# Designing a minibinder against a Flavobacteriales IPExxxVDY family protein

The target is an IPExxxVDY family protein from a Flavobacteriales bacterium.

Target sequence: MYTLPLKKYKSLQLEADIELDIITIHAQIPPHFMAWCLDDTFSSIFVRQPELFSVSLPKDTESNHVEYYWNDVELSGQMWLIENKGDKGFLYAPKPRPDFWILMKNMEERVELENWIKKIQSISTVQTAYIFPKSKHGKLFWLKALSHL

Starting binder sequence: HRKRLILRIKMFIFIVETPSGKRMTVILILIILLEVDEDGEDEEVLGSRMRIIIISINDDGEEEVQVFEREVEGAEKVDEDEAFDIVEEVINNQ

Co-folded model of the target and the binder:
């Protein structure tokens, strides 16, 4: 099989590694109030995204979930607050099933994950929060969700 | 021991010209989810996706952008030659 005639430009291969951290939150409150509680606690600005967070779940089900976004320009960190329950099901339903996910991308130097957890746990409407366990069973699901970041 | 999730992004940029003389910029983006030990010595590939962005000029002189995405296996092993083969296949199936 012959290749197409191509102009010779060498591609520069670029490679970047992005550290991901995932926090689970158990709180029986609506997403706008969860976002408000986080803003109050962290002086953050979680903004509800006009488009829902749409994912293909492992059973080929398209589900739409409420999403808030905060880009902390001082820390160069990006954070998403995502409601676990969507219109077609849950993003991921481990036991116990969380109500919200926080996805953290490239949180550097000024962010300590354990300090975040302690502060979230101190919010009166939060039942519990913890670092998402490093179980293999849920990780491919997150690949699909994170590929749009 | 704490394990970390890493999203590795590999990007290949090609400038190509079709037999008809149409020029296109093609960006192949490989997105690889890894689990890495705290020491950084053990890496496990959990999955990967591919995104291809094709930028061209249409017959009216306007810029067109096309985006293709799919799940793939073995994306960590893709080198420049394999990347170009992938790009060529996608362009030929237009």
């Amino acid at each position: 099989m012959y290749t197409l005639p191509l102009k010779k430009y060498k591609s520069l291969q670029l490679e970047a590694d992005i550290e991901l951290d995932i926090i689970t939150i158990h709180a029986q409150i609506p997403p706008h109030f969860m976002a408000w509680c986080l803003d109050d606690t962290f002086s953050s600005i979680f903004v509800r995204q006009p488009e829902l967070f749409s994912v293909s779940l492992p059973k080929d089900t398209e589900s739409n979930h409420v999403e808030y976004y905060w880009n902390d320009v001082e820390l160069s960190g990006q954070m998403w607050l995502i409601e676990n329950k969507g219109d077609k099901g849950f993003l991921y339903a481990p036991k116990p099933r969380p109500d919200f996910w926080i996805l953290m991308k490239n949180m550097e130097e000024r962010v300590e994950l354990e300090n975040w957890i302690k502060k979230i746990q101190s919010i009166s409407t939060v039942q519990t929060a913890y670092i998402f366990p490093k179980s293999k069973h849920g990780k491919l699901f997150w690949l699909k969700a994170l590929s749009h970041l | 021991h704490r394990k970390r999730l890493i999203l590795r992004i590999k990007m290949f940029i090609f400038i190509v010209e079709t037999p008809s003389g149409k020029r296109m910029t093609v960006i192949l983006i490989l997105i690889i989810l890894l689990e890495v030990d705290e020491d950084g010595e053990d890496e496990e590939v959990l999955g990967s996706r591919m995104r291809i962005i094709i930028i061209s000029i249409n017959d009216d002189g306007e810029e067109e952008v096309q985006v293709f995405e799919r799940e793939v296996e073995g994306a960590e092993k893709v080198d420049e030659d394999e990347a170009f083969d992938i790009v060529e296949e996608v362009i030929n199936n237009q």

Every structure and binding outcome described here is computed rather than measured.

## Trial 1: R4N + I6Y + R51V

Introduced into the binder, R4N + I6Y + R51V gives a predicted affinity that is compromised. In the binder's first strand, R4 forms a salt bridge with target E19, and I6 packs against target D17 and E19. Neutral asparagine cannot replace that charge pair, and tyrosine may be too bulky. Binder R51 only grazes target S147. The variant has no reliable pose, so these explanations are tentative, and the starting design remains the parent sequence.

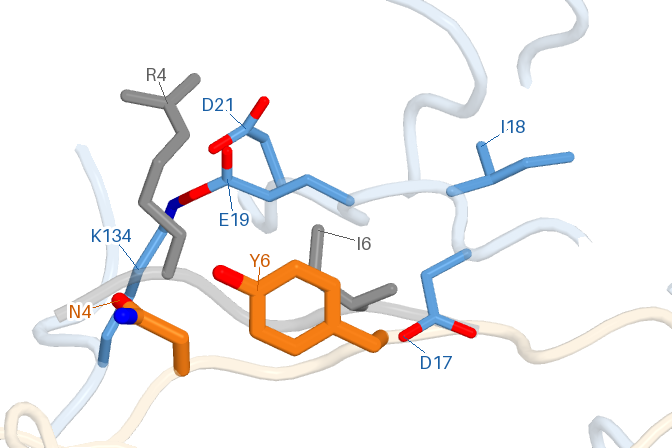
Binder I6Y and R4N near target D17, E19 and D21, with old side chains gray, new ones orange and target residues blue. These views use one predicted model apiece and draw its polar contacts as dashes; some don't hold up in repeat predictions, and the text doesn't count them.

## Trial 2: I31N + L46I + R49Y

Judged against the parent sequence, the I31N + L46I + R49Y variant's modelled hold on the target is firmer. In the binder's second strand, N31 reaches target S147, where isoleucine had no steady contact. In the third, I46 settles against target K139, and Y49 keeps arginine's contact with target L143 while adding K144. A neutral ring plausibly suits this lysine-bearing helix better than another positive charge. All three mutations are carried forward.

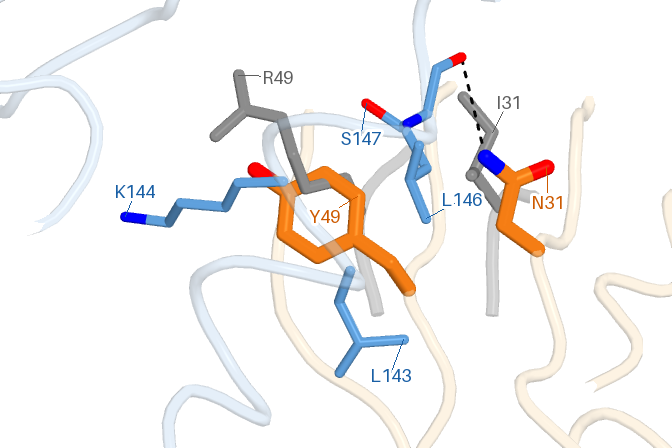
Binder R49Y and I31N beside target L143, K144, L146 and S147.

## Trial 3: K10Y + S48V + E80Y

The predicted outcome of K10Y + S48V + E80Y is no real change in binding. Binder Y10 lies against target E15 as lysine did, and V48 loses serine's faint contact with target L143. In the binder's helix, Y80 trades a salt bridge with target K8 for hydrogen bonding and packing with K8 and S11. The pose shifts, with gains and losses that apparently balance. The parent sequence stays.

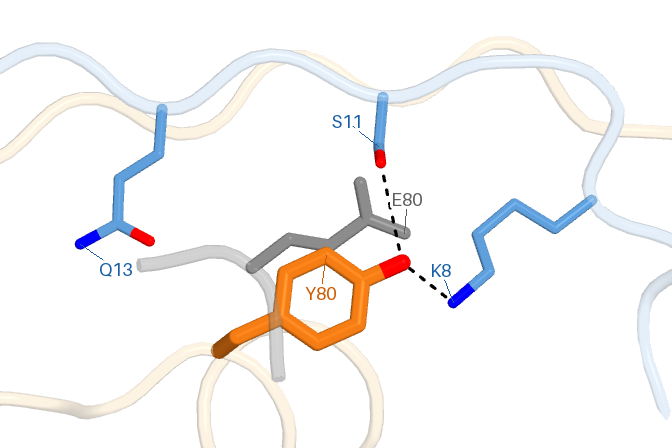
Binder E80Y near target K8, S11 and Q13.

## Trial 4: I6V + D60N

With I6V + D60N, the binder's computed affinity is conserved. The shorter valine still touches target D17 but no longer E19, suggesting that this contact is dispensable. Binder position 60, in a loop, has no steady target contact in either form. Neither mutation is kept.

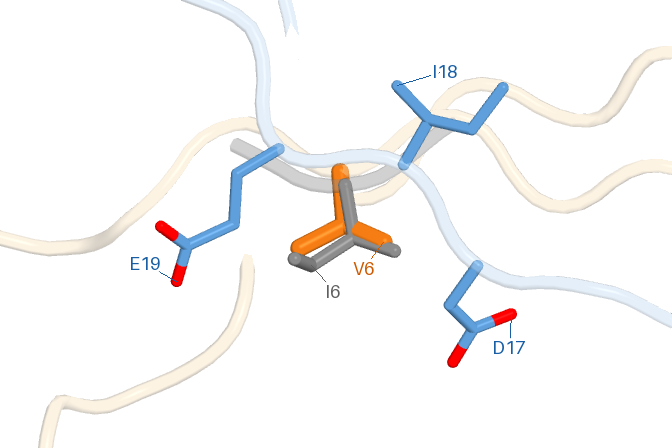
Binder I6V beside target D17, I18 and E19.

## Trial 5: L7E + F12S

Compared with the parent sequence, the L7E + F12S variant is predicted to hold the target more firmly. Binder E7 keeps the backbone hydrogen bond to target I18 and the packing against L20, and exchanges contact with L146 for a salt bridge to K105. Binder S12 hydrogen-bonds to target Q13, which phenylalanine only rested against, and a small hydroxyl may suit that polar neighbor better. Either mutation could be responsible, and both are carried forward.

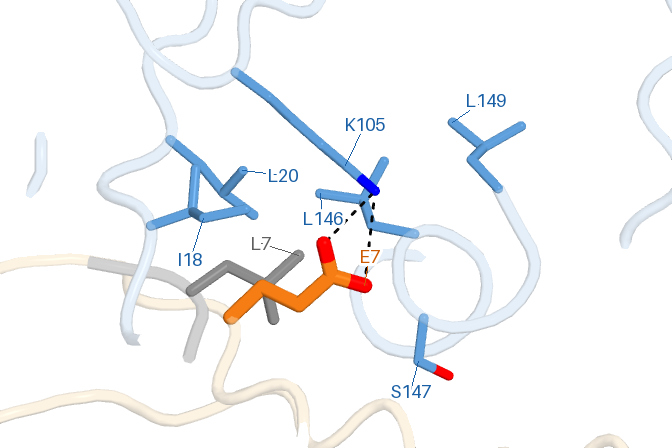
Binder L7E among target I18, L20, K105, L146 and L149.

## Trial 6: E7L + V16I + D37E

The modelled outcome of E7L + V16I + D37E is a gain in binding. The restored binder L7 gives up the bridge to target K105 and packs against L20, S147 and L149, between the target's strand and its C-terminal end. Binder N31 gains a hydrogen bond to the backbone of target S147, and binder L33 also reaches that serine. Binder I16 only brushes target L6 through Y9, whereas valine packed against L6, and position 37 stays clear of the target.

This variant becomes the parent sequence. Since the glutamate can be removed within an improving set, F12S looks the likelier source of the previous gain.

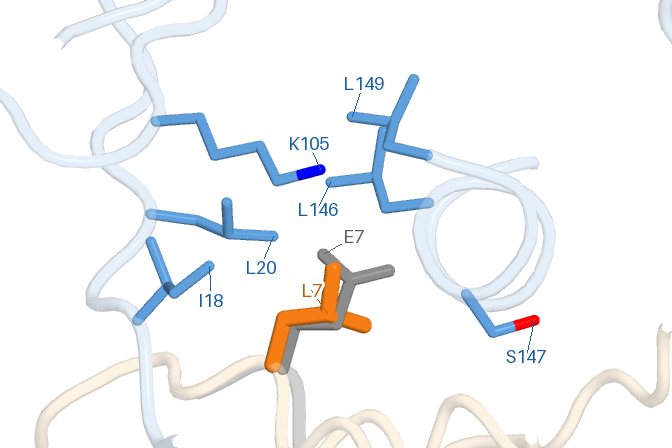
Binder E7L near target L20, K105, S147 and L149.

## Trial 7: I16L + L33Y + E89F

Introducing I16L + L33Y + E89F severely compromises predicted affinity, and no dependable pose emerges. Binder L33 normally nestles against target L143, K144, L146 and S147, where a large, rigid tyrosine may not fit. Binder I16 touches the target only lightly and E89 has no steady contact, although changing either could affect the binder's fold. The set is discarded.

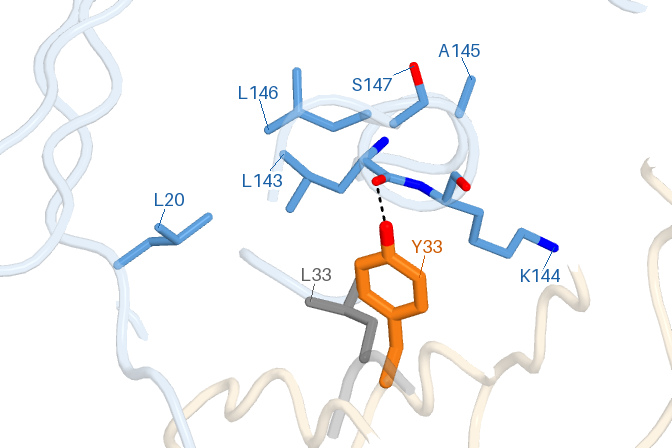
Binder L33Y with target L20 and L143 through S147.

## Trial 8: F14K + E71L

Judged against the parent sequence, the F14K + E71L variant's computed hold is far looser. Binder F14 packs against target K8 and S11, while lysine scarcely reaches K10 and S11 and brings positive charge to a lysine-rich stretch. In the binder's fourth strand, leucine cannot reproduce E71's salt bridge to target K144 or its hydrogen bond to H148. The pose shifts, and neither mutation is kept.

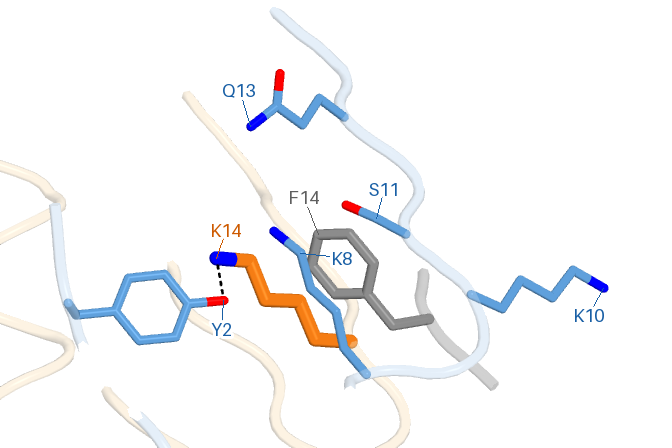
Binder F14K near target K8, K10 and S11.

## Trial 9: E17L + T18D

E17L + T18D brings no real change in predicted binding. Binder L17 loses the hydrogen bond to target Y9 but retains packing there and the backbone bond to K7. Binder D18 has less contact with target L6 than threonine had. Elsewhere, binder L5 loses its backbone bond to target L20, while binder N31 gains one to target K144. The interface seems to absorb these exchanges, and the parent sequence stays.

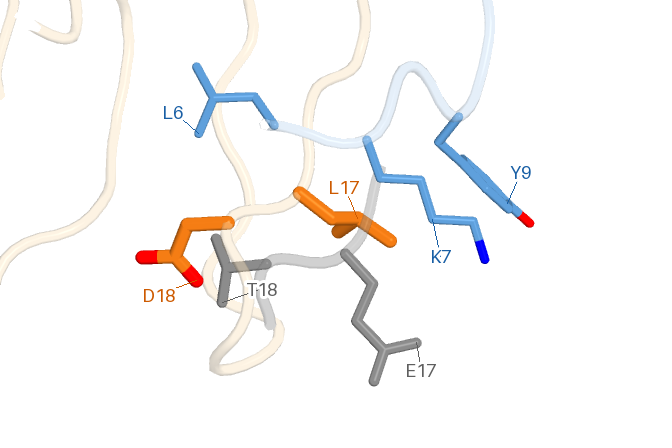
Binder E17L and T18D beside target L6, K7 and Y9.

## Trial 10: T18A + E71N + F84H

Introduced into the binder, T18A + E71N + F84H gives a modelled affinity that is badly compromised. Binder N71 loses the bridge to target K144 and only grazes H148. In the binder's helix, H84 keeps contact with target L6 but not K8, and binder A18 hardly reaches L6. Reduced contact at position 18 was tolerated in trial 9, which points toward the other two mutations. All are dropped.

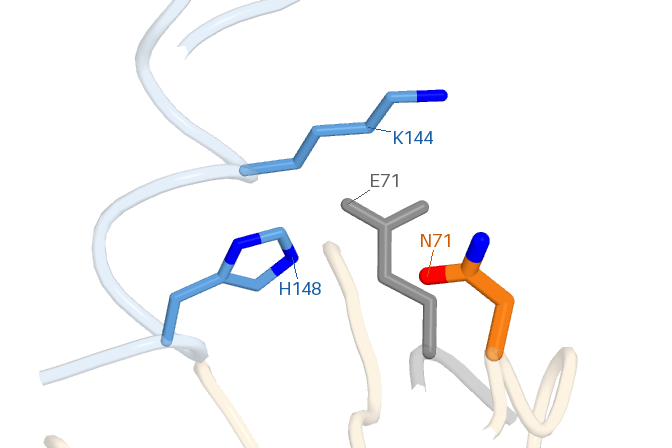
Binder E71N near target K144 and H148.

## Trial 11: F14M + L33F + I91V

Relative to the parent sequence, the F14M + L33F + I91V variant's predicted hold is much looser. Binder M14 fails to reproduce the ring's packing against target K8 and S11. Binder F33 keeps target L143 and K144 but loses L146 and S147, suggesting that a larger side chain fits less closely here. Binder V91 preserves isoleucine's contact with target L6. The parent sequence stays.

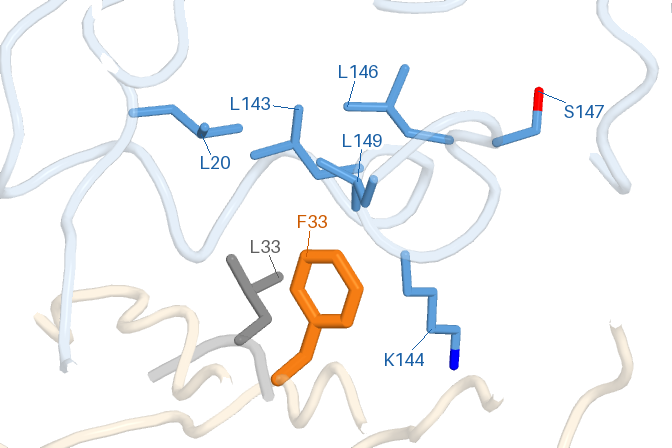
Binder L33F beside target L143, K144, L146 and S147.

## Trial 12: M11P + I16V + Y49F

The computed outcome of M11P + I16V + Y49F is a large loss of binding, with no trustworthy pose. Binder M11 packs against target L14 and pairs with its backbone. Proline lacks an amide hydrogen and distorts strands, making it the leading suspect. Valine at binder position 16 was accommodated earlier, and Y49F removes only the hydroxyl from a ring now lying against target S147 and H148. None is kept.

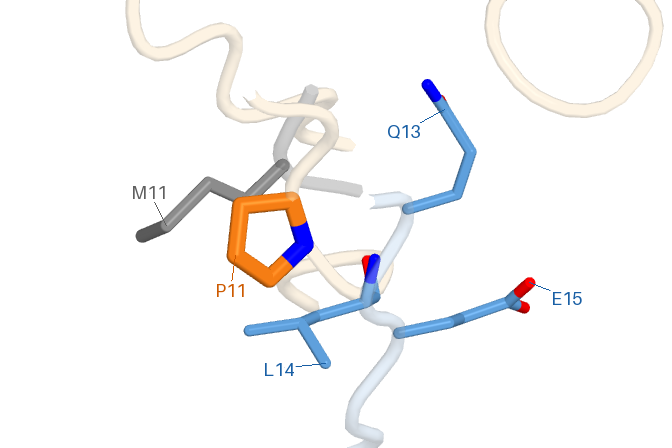
Binder M11P near target Q13, L14 and E15, with the variant laid onto the parent's pose.

## Trial 13: S12F + I16V + N31Y

With S12F + I16V + N31Y, predicted affinity is heavily compromised. Binder F12 and Y31 still touch target Q13 and S147, respectively, but lose their predecessors' hydrogen bonds. Binder V16 regains packing against target L6, while binder L7 loses target S147 and L149. Small polar residues appear to serve better than rings at positions 12 and 31, though the valine may also contribute. The set is discarded.

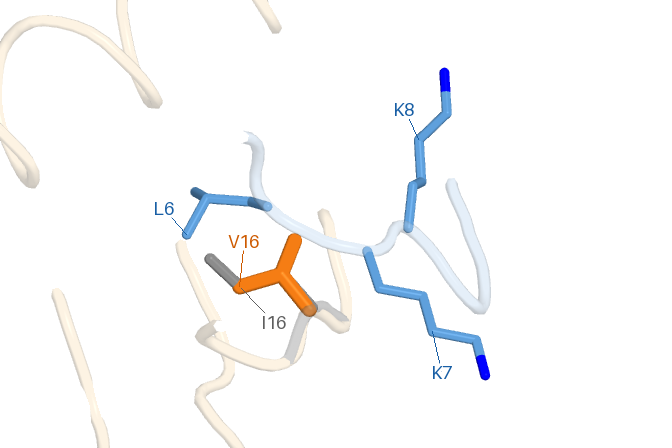
Binder I16V near target L6, K7 and K8, with the old binder laid onto the new pose.

## Trial 14: E17Q + I46M + E88M

Judged against the parent sequence, the E17Q + I46M + E88M variant's modelled hold is neither firmer nor looser. Binder Q17 loses its bonds to target K7 and Y9, M46 leaves target L143, and M88 gives up hydrogen bonding and packing with target L6. Binder I9 and N31 gain contacts with target L149 and K144, respectively, but the contacts do not fully explain the tolerance. The parent sequence stays.

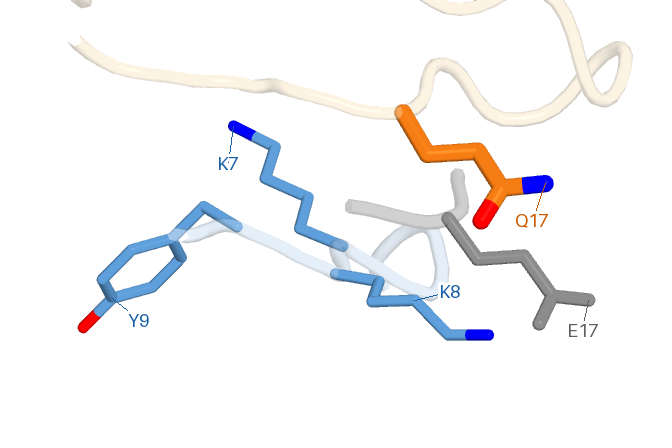
Binder E17Q beside target K7, K8 and Y9.

## Trial 15: L7E + E35I

The predicted outcome of L7E + E35I is a loss of binding. Binder E7 recovers the bridge to target K105 but surrenders packing against L20, S147 and L149. In the second strand, I35 cannot make glutamate's hydrogen bond to target H137. Binder N31 and L33 also lose target S147. Because L7E belonged to an improving pair earlier, the loss may reflect E35I or the changed background. Neither is kept.

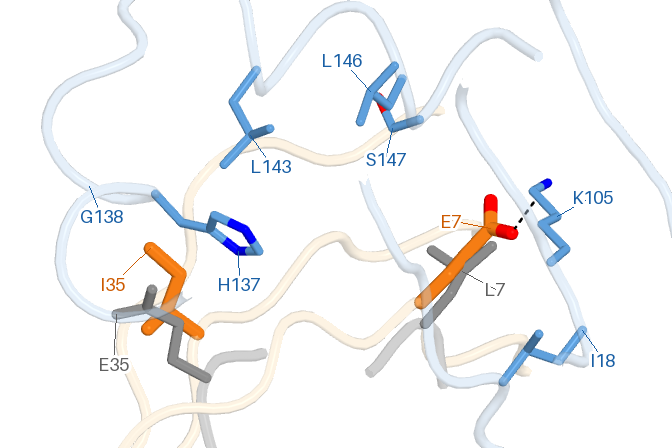
Binder L7E and E35I with target I18, K105, H137 and S147.

## Trial 16: I13M + P19L + E71K

Introduced into the binder, I13M + P19L + E71K sharply compromises computed affinity. Binder I13 had paired with and packed against target L12, and loop residue P19 had rested on target L4. Lysine at binder position 71 reverses the charge that faced target K144, which probably introduces repulsion. The pose shifts, none of the new residues keeps a steady target contact, and the parent sequence stays.

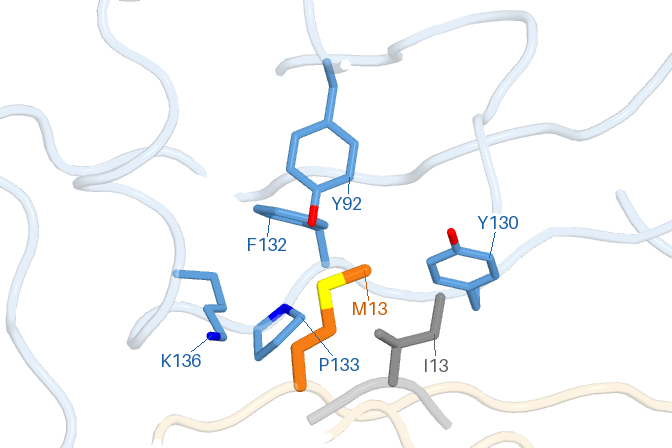
Binder I13M with target Y92, Y130, F132, P133 and K136, the old binder laid onto the new pose.

## What the predictions favor

The best design comes from trial 6 and carries F12S + V16I + I31N + D37E + L46I + R49Y. It has a confidently modelled interface and is predicted to bind far better than the starting design.

Final binder sequence: HRKRLILRIKMSIFIIETPSGKRMTVILILNILLEVEEDGEDEEVIGSYMRIIIISINDDGEEEVQVFEREVEGAEKVDEDEAFDIVEEVINNQ

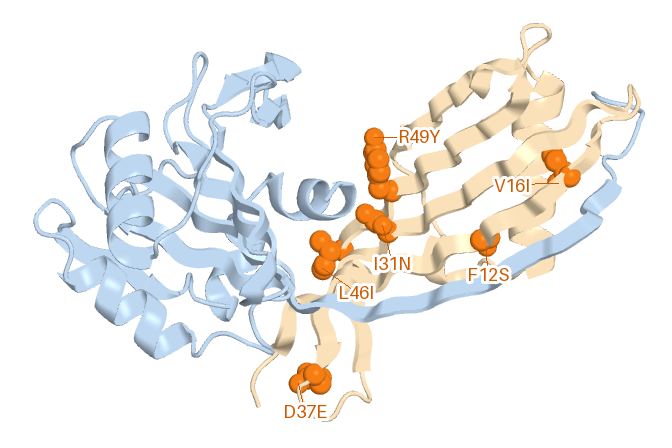
The final complex, with the target pale blue, the binder pale orange and side chains that differ from the start as orange spheres.

The predictions favor a long binder strand paired backbone to backbone with target K7 through L20. Along it, binder L5, L7, I9, M11 and I13 offer nonpolar packing, while R4 and R8 complement target E19, D17 and E15. Binder position 12 appears to suit a small hydrogen-bonding residue, and position 14 an aromatic ring. From the binder's helix, F84 and I91 cover target L6.

Against the target's C-terminal helices, the favored binder residues are a compact amide at 31, leucine at 33, tyrosine at 49, and glutamates at 35 and 71 facing target H137, K144 and H148. Binder positions 10, 17, 46, 80 and 88 appear more forgiving.

The models argue against proline within the paired strand, rings at binder positions 12, 31 and 33, and replacing binder F14 or E71. No mutation was tried alone, so these preferences are inferences from combinations, best supported where different replacements agree, as at binder positions 14, 33 and 71.